# Side-chain edits in a minibinder against a RusA family endodeoxyribonuclease

The target is a RusA family crossover junction endodeoxyribonuclease from Streptomycetaceae.

Target sequence: MIWDFVIPGIPLSVNSKDAKKKQRWIEHVRSCATGKLPEDGFPLSGDVSVSVTYFHSGGTDVDIDNILKRIIDGMYPEVMDDDAQIQDVSASRREMVGASFRNPPPIILPYLVSADPFVYVTVYAAMPQEELPWIGKMKR

Starting binder sequence: NKEEKREENERQLAFKLGQVIIGIEAIKMLSEMDAEKKKRGEEDPEVKELLRRVKKNFPKAIESLAEFLKEVRAEQ

Modelled complex:
């Protein structure tokens, strides 16, 4: 894991047609991301994997496949120069009710205690393609 | 209906107990992190702020559970 951050709130669907809501959400994502950036090493110049987890307290109508775009829109160019650097994405949805957590990231603890909905984002270096067990480097 | 109310009460109880348990675990974890960093002379303002936020919210979880139990008792 290179880096992580939290976005408080319920994520916006890519299908939302409200332009003001879209702008506010993207600006909110950007504020959360840039508020945690270190002095050096950003924007990231290599290929990355991005993992997004939406934590909620039950009864959510959020479709997990629809939340990635507007979160990624808030991450560039500050976190990575170009969204083309993202080689892998994953999205998960988790209910906080009745859950037990093993070694949770400390930054999510206040939200778990308050049970306020939030998104947890992690960024990893993408594995080079030639290191995957089923893809080799082509000979010339 | 009584079955549906009982099931909803059990769900709400599990939720509120869960918040209290997480609060206890979070305070323990963050307090240990804060103490370890202080011992090394490497105090971390982010850890202190996280601990402050958890400690602010934890009494609310306790009160919410207590209020729920009073409501359930009054229904019986």

All structures here are computed models, so every effect on binding is a prediction, not a measurement.

## Trial 1

Phe15Asp and Met33Leu alter the binder's first helix, where Phe15 rests against target Val97 and Ala115, and Met33 against target Pro106. Predicted binding is greatly weakened relative to the starting design, which remains the working design. The variant cannot be placed reliably on the target. A charged carboxylate probably suits this nonpolar patch poorly, although Leu33 may share the blame.

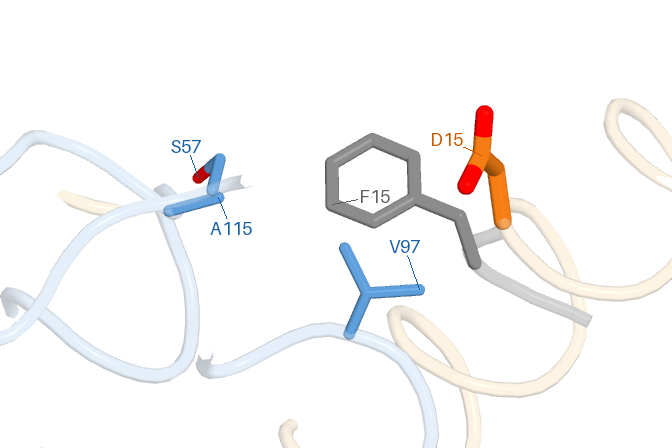
Phe15Asp, overlaid on the earlier pose near target Val97 and Ala115, with the old side chain gray, the new one orange and target residues blue. These views use one predicted model apiece and draw its polar contacts as dashes; the description keeps to bonds found in a majority of the models.

## Trial 2

Consider Ile22Leu with Arg53Phe. Ile22 contacts target Phe101 and Leu112, while Arg53, on the binder's second helix, lies against target Pro110 and Tyr111 and hydrogen-bonds to the latter. The pair is predicted to worsen binding and is dropped. Leu22 trades Phe101 for target Leu109 and Val113, and Phe53 keeps the packing without the hydrogen bond. Altered branching at 22 or a rigid ring at 53 may fit less well.

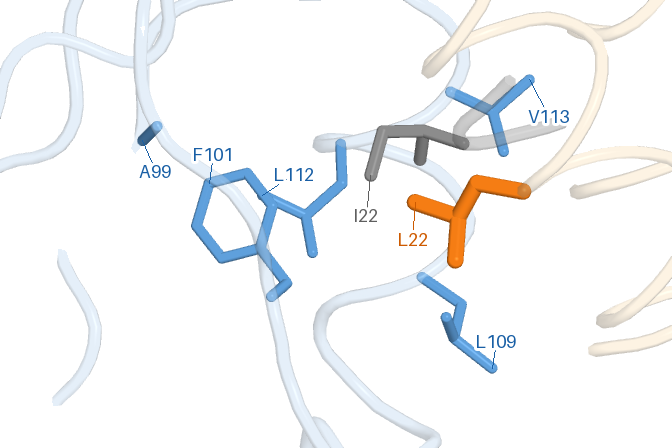
Ile22Leu beside target Phe101, Leu109, Leu112 and Val113.

## Trial 3

Leu30Gln and Asn57Phe replace binder residues that touch Leu109 and Ser114, respectively, on a target helix. In this variant, predicted recognition of the target is far poorer, and neither edit is kept. No dependable pose emerges. The edits put a polar amide beside a leucine and a bulky ring beside a serine, and either could be a mismatch.

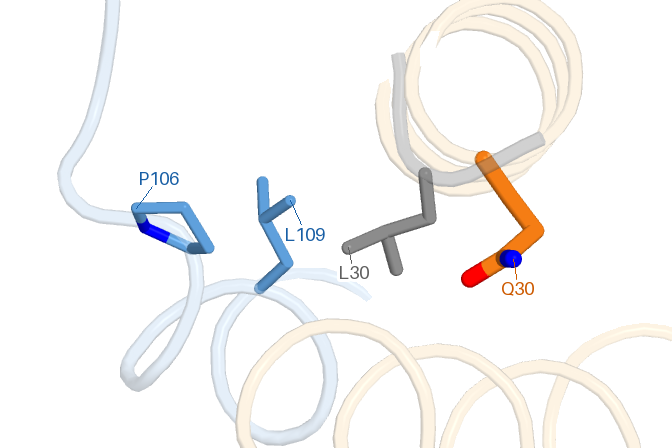
Leu30Gln, overlaid on the earlier pose near target Pro106 and Leu109.

## Trial 4

Phe15Tyr adds a hydroxyl to the ring beside target Val97 and Ala115. Gln19Arg lengthens a residue that hydrogen-bonds to the backbone of target Val113 and touches Ala115. Predicted binding is essentially unchanged relative to the working design, which stays in place. Tyr15 keeps Ala115 but loses Val97, and Arg19 reproduces the glutamine's contacts. Retaining an aromatic ring and a hydrogen-bond donor probably makes these edits tolerable.

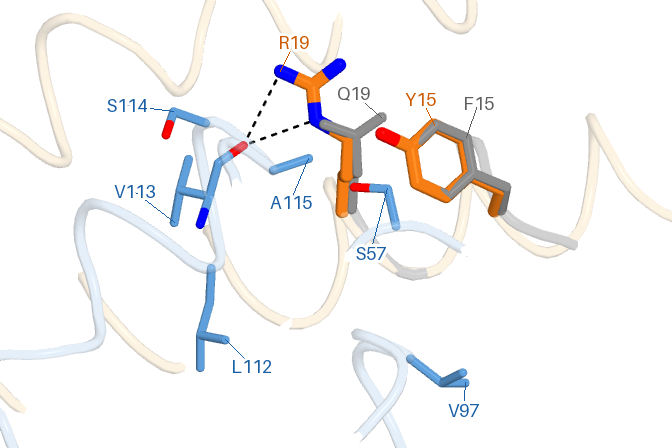
Gln19Arg and Phe15Tyr near target Val97, Val113 and Ala115.

## Trial 5

Consider Gln19Ser with Glu25Met. The first shortens the binder's link to the target Val113 backbone, and the second replaces a residue with no stable target contact. Together they are predicted to leave binding about the same and are not adopted. Ser19 loses the hydrogen bond, and Met25 only grazes target Phe101, Pro104 and Leu109. That bond may be dispensable, or offset by gains elsewhere, including one from binder Asn57 to the target Pro110 backbone.

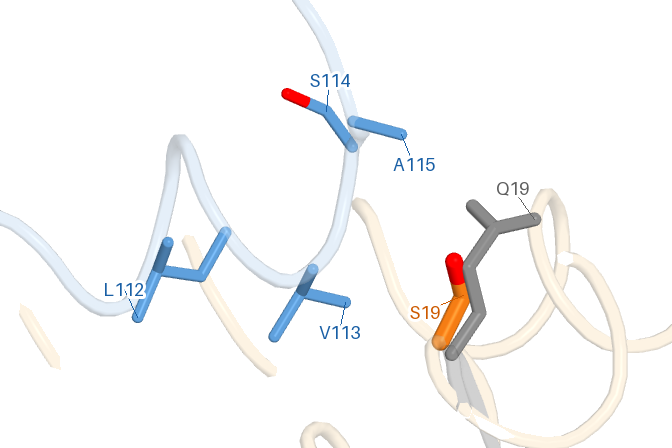
Gln19Ser near target Leu112, Val113 and Ala115.

## Trial 6

Phe15Arg and Leu30Gln remove hydrophobic side chains that meet target Val97 and Ala115, and target Leu109, respectively. Modeled recognition is far poorer in this variant, so it is discarded. Its position on the target is uncertain. Either charge at 15 has now accompanied a large predicted loss, but so has Gln30 in each of its appearances, leaving the cause unresolved.

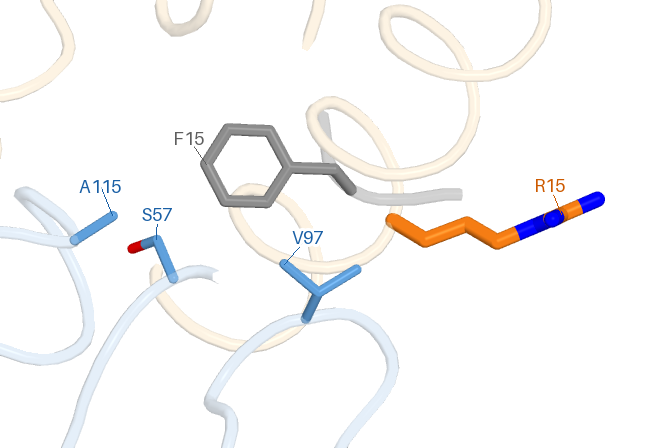
Phe15Arg, overlaid on the earlier pose near target Val97 and Ala115.

## Trial 7

Gly18Leu adds a side chain where the binder has no lasting target contact, and Arg53Met replaces the residue engaging target Pro110 and Tyr111. Predicted binding is improved relative to the working design, and both edits are carried forward.

Met53 preserves the packing without the hydrogen bond to Tyr111, which suggests that a flexible nonpolar chain is enough there. Leu18 only brushes target Ala99, but leucine favors a helix more than glycine does and may steady the binder. Nearby, binder Arg11 now lies against target Val97 and hydrogen-bonds to its backbone, and binder Phe15 reaches target Met96. Some packing against target Phe101, Pro104 and Leu109 is lost. Neither edit can be credited alone.

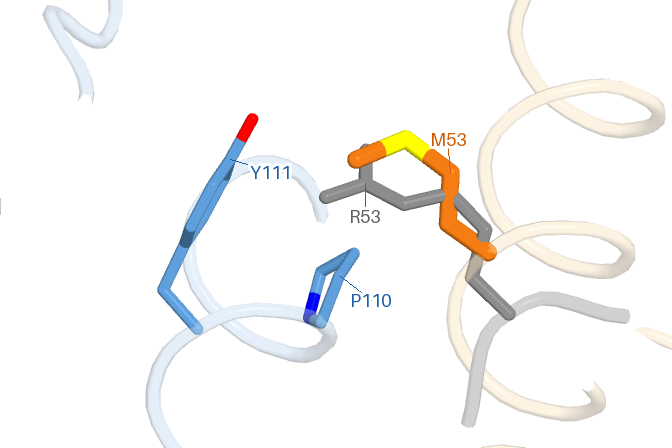
Arg53Met beside target Pro110 and Tyr111.

## Trial 8

Consider Glu32Arg with Phe58Leu. Binder Glu32 has no persistent target contact, and Phe58 only skims target Val113. The pair is predicted to improve binding, and the variant becomes the working design. Arg32 likewise stays clear of the target, and Leu58 remains marginal to Val113, so these contacts do not explain the gain. A change in the binder's overall charge or internal packing is possible.

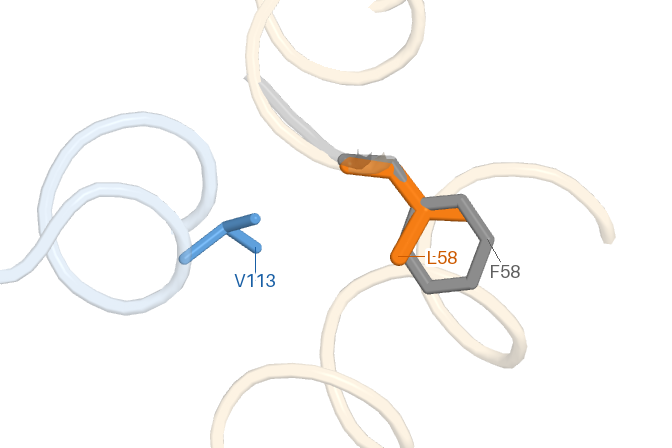
Phe58Leu near target Val113.

## Trial 9

Arg11Tyr replaces a residue that, in the current working design, forms a salt bridge with target Glu95 as well as engaging Val97. Ala26Tyr enlarges a residue lying against target Leu109. In this variant, predicted recognition is far poorer, and both edits are rejected. Tyr11 still touches Val97 but loses the salt bridge and backbone hydrogen bond. Tyr26 spreads across target Leu109, Leu112 and Val113. Lost polar anchoring and crowding at 26 are both plausible causes.

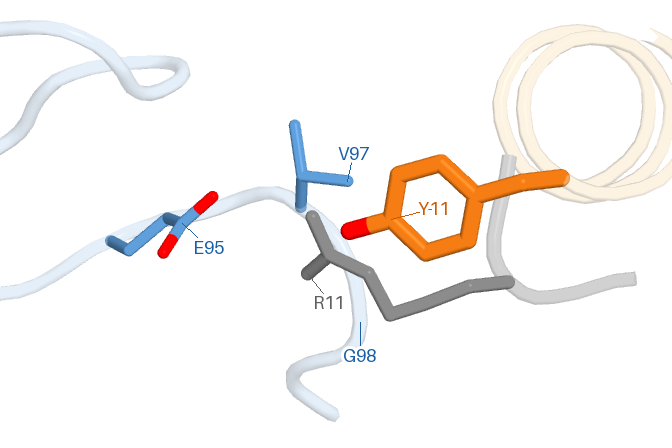
Arg11Tyr near target Glu95, Val97 and Gly98.

## Trial 10

Phe15Val shrinks the side chain covering target Met96, Val97 and Ala115, while Ile22Phe enlarges the one now meeting target Leu112 and Val113. Predicted binding is greatly weakened relative to the working design, which is retained. Val15 reaches only Val97, Phe22 exchanges Val113 for target Phe101, and binder Arg11 loses its hold on Val97. Valine is probably too small to cover the patch, and the new ring at 22 evidently does not compensate.

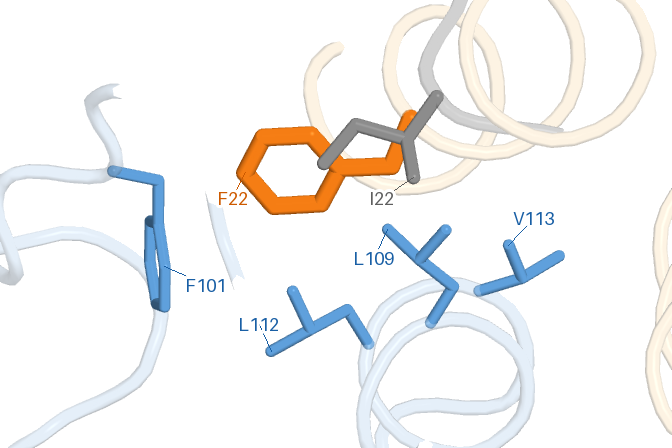
Ile22Phe among target Phe101, Leu112 and Val113.

## Trial 11

Consider Phe15Tyr with Leu50Tyr. Phe15 covers target Met96, Val97 and Ala115, and Leu50 sits against Pro106, Ile107 and Pro110 on the target helix. These edits are predicted to worsen binding sharply and are set aside. Tyr50 keeps the leucine's partners, Tyr15 trades Met96 for target Ser57, and binder Arg11 releases target Glu95 and Val97. Since Tyr15 appears tolerated in trial 4, bulk at 50 is a reasonable suspect. However, that earlier design lacked these Arg11 interactions, which Tyr15 might disturb.

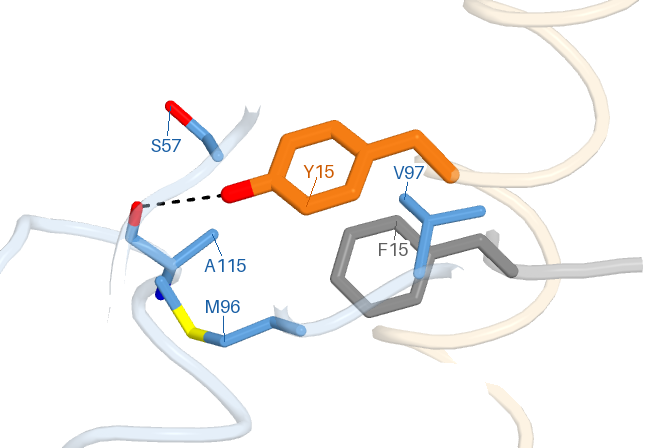
Phe15Tyr near target Ser57, Met96, Val97 and Ala115.

## Trial 12

Gln19Val removes the amide bonded to the target Val113 backbone, and Ala26Tyr replaces the methyl group against target Leu109. Computed recognition is far poorer in this variant, which is not kept. The model yields no trustworthy arrangement of the complex. Because Ser19 gives up the same bond without apparent cost, crowding by Tyr26 or valine's weaker helix preference is a likelier explanation than the lost bond alone.

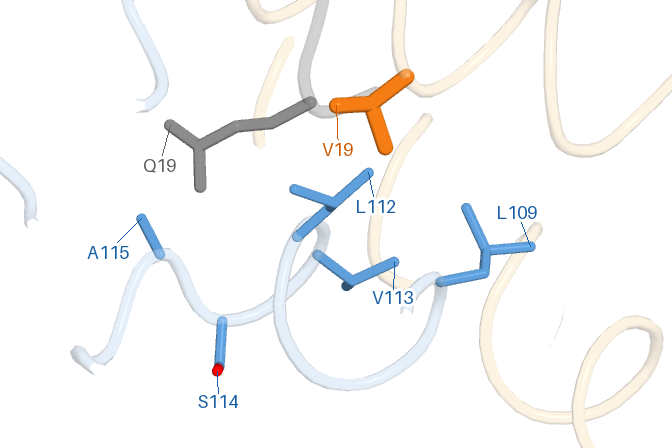
Gln19Val, shown near target Leu112, Val113 and Ala115.

## Trial 13

Phe15Leu removes the ring beside target Met96, Val97 and Ala115, and Leu50Glu puts a charge where leucine meets target Pro106, Ile107 and Pro110. Predicted binding is weakened relative to the working design, so neither edit is retained. Leu15 touches only Val97, Glu50 loses Pro110, and binder Arg11 again detaches from Val97. Reduced nonpolar coverage at either position could account for the decline.

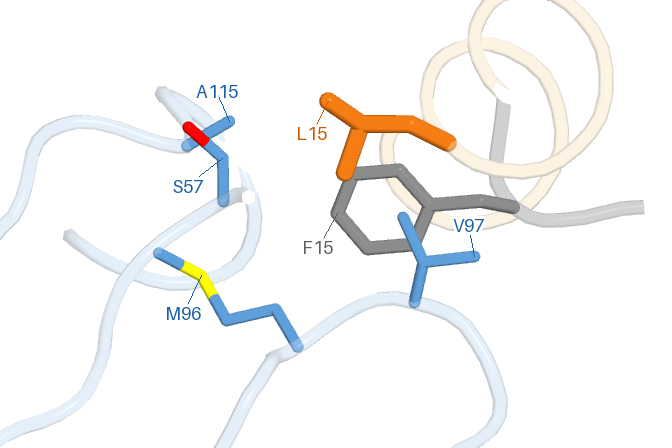
Phe15Leu near target Met96, Val97 and Ala115.

## Trial 14

Consider Ala26Tyr, beside target Leu109, with Leu50Val, beside target Pro106, Ile107 and Pro110. The combination is expected to worsen binding and is dropped. Val50 keeps the same partners, and Tyr26 adds target Leu112 and Val113, yet binder Arg11 loses Glu95 and Val97 on the target. A large ring at 26 may shift the first helix enough to loosen that distant anchor, although Val50 could also contribute.

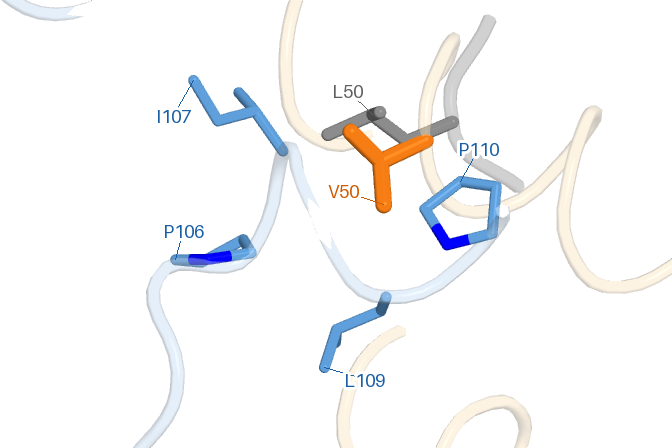
Leu50Val beside target Pro106, Ile107 and Pro110.

## Trial 15

Glu46Gln neutralizes a binder residue in faint contact with target Lys36 and Ile107. Asn57Arg lengthens one that hydrogen-bonds to the target Pro110 backbone and touches Val113 and Ser114. In this variant, predicted recognition is intact but no better, and the working design stands. Gln46 remains peripheral. Arg57 keeps the backbone bond, adds a hydrogen bond to Ser114, and packs against target Pro110 and Tyr111 in place of Val113. The site seems to accept either polar donor.

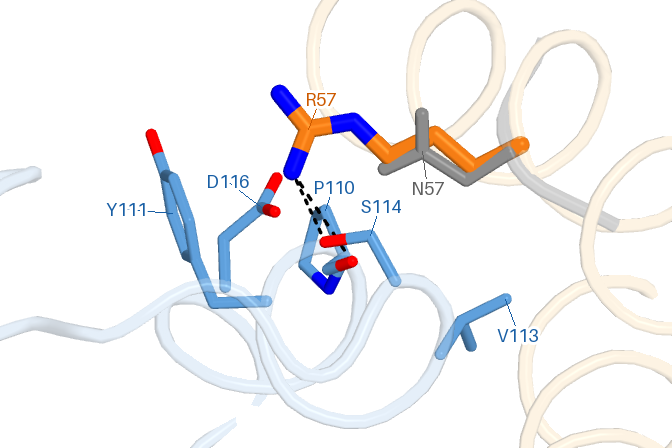
Asn57Arg near target Pro110, Tyr111, Val113 and Ser114.

## Trial 16

Leu18Ala trims a side chain that now rests on target Phe101, and Leu30Arg charges one that only lightly touches target Pro106. Predicted binding is greatly weakened relative to the working design, and the edits are discarded. Ala18 makes no stable target contact. Arg30 settles against Pro106, while binder Ala26 and Met29 lose target Leu109 and Pro106, respectively. Lost packing at 18 or a disruptive charge at 30 could be responsible.

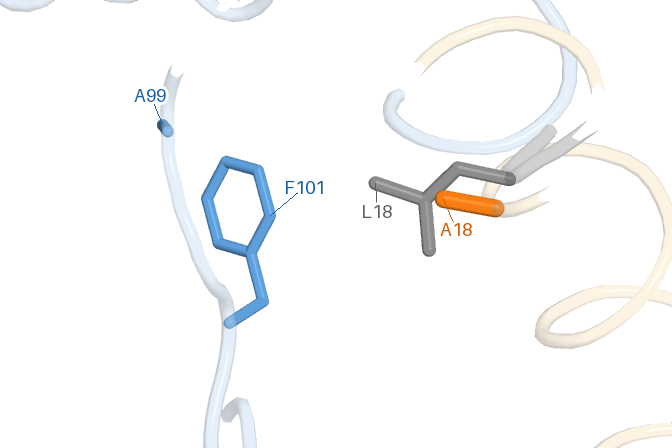
Leu18Ala near target Ala99 and Phe101.

## Trial 17

Consider Gln19Tyr with Met53Phe, which replace flexible side chains facing target Val113, and target Pro110 and Tyr111, respectively. The pair is predicted to worsen binding severely and is rejected. No reliable bound structure is obtained. Rigid rings may fit poorly against the target helix, in keeping with Phe53 in trial 2, but the two effects cannot be separated.

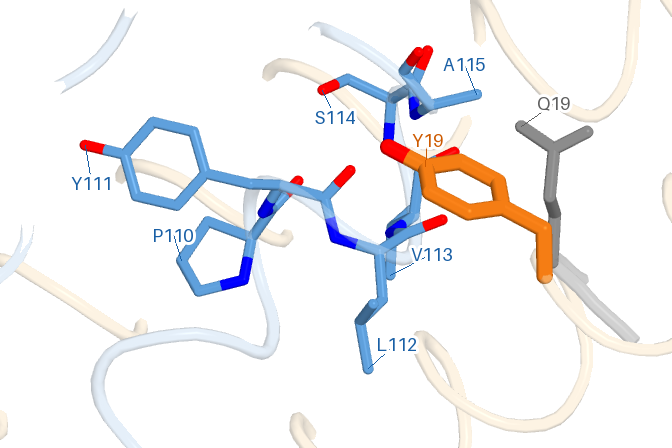
Gln19Tyr, overlaid on the earlier pose near target Leu112, Val113 and Ala115.

## The final design and what the target favors

The best design is that of trial 8, carrying Gly18Leu, Glu32Arg, Arg53Met and Phe58Leu. It is predicted to bind far better than the starting design, and its interface is modeled with confidence.

Final binder sequence: NKEEKREENERQLAFKLLQVIIGIEAIKMLSRMDAEKKKRGEEDPEVKELLRMVKKNLPKAIESLAEFLKEVRAEQ

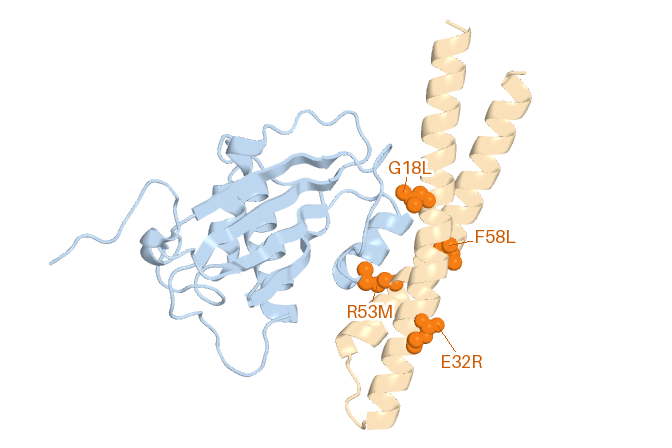
The final complex, with the target pale blue, the binder pale orange and side chains that differ from the start as orange spheres.

The predictions favor a mostly nonpolar face with a few polar anchors. Because every trial pairs two edits, the preferences at single positions are inferences.

Against target Glu95 and the following loop, they favor arginine at binder position 11, supplying a salt bridge and a backbone hydrogen bond. Position 15 suits phenylalanine, broad enough to span target Met96, Val97 and Ala115, and position 18 suits leucine against target Phe101.

Along the target helix, they favor isoleucine at binder position 22, a small residue at 26, methionine at 29 and 53, leucine at 50 and valine at 54. Positions 19 and 57 suit polar donors that can reach the backbone of target Val113 and Pro110, respectively, and each tolerates arginine. Arg32 and Leu58 accompany a predicted gain without a clear interface role.

The predictions argue against charged or smaller side chains at 15, polar replacements for Leu30, and charge or a change of size at 50. They also disfavor new aromatic rings at 19, 22, 26, 53 and 57, even where a ring touches more of the target.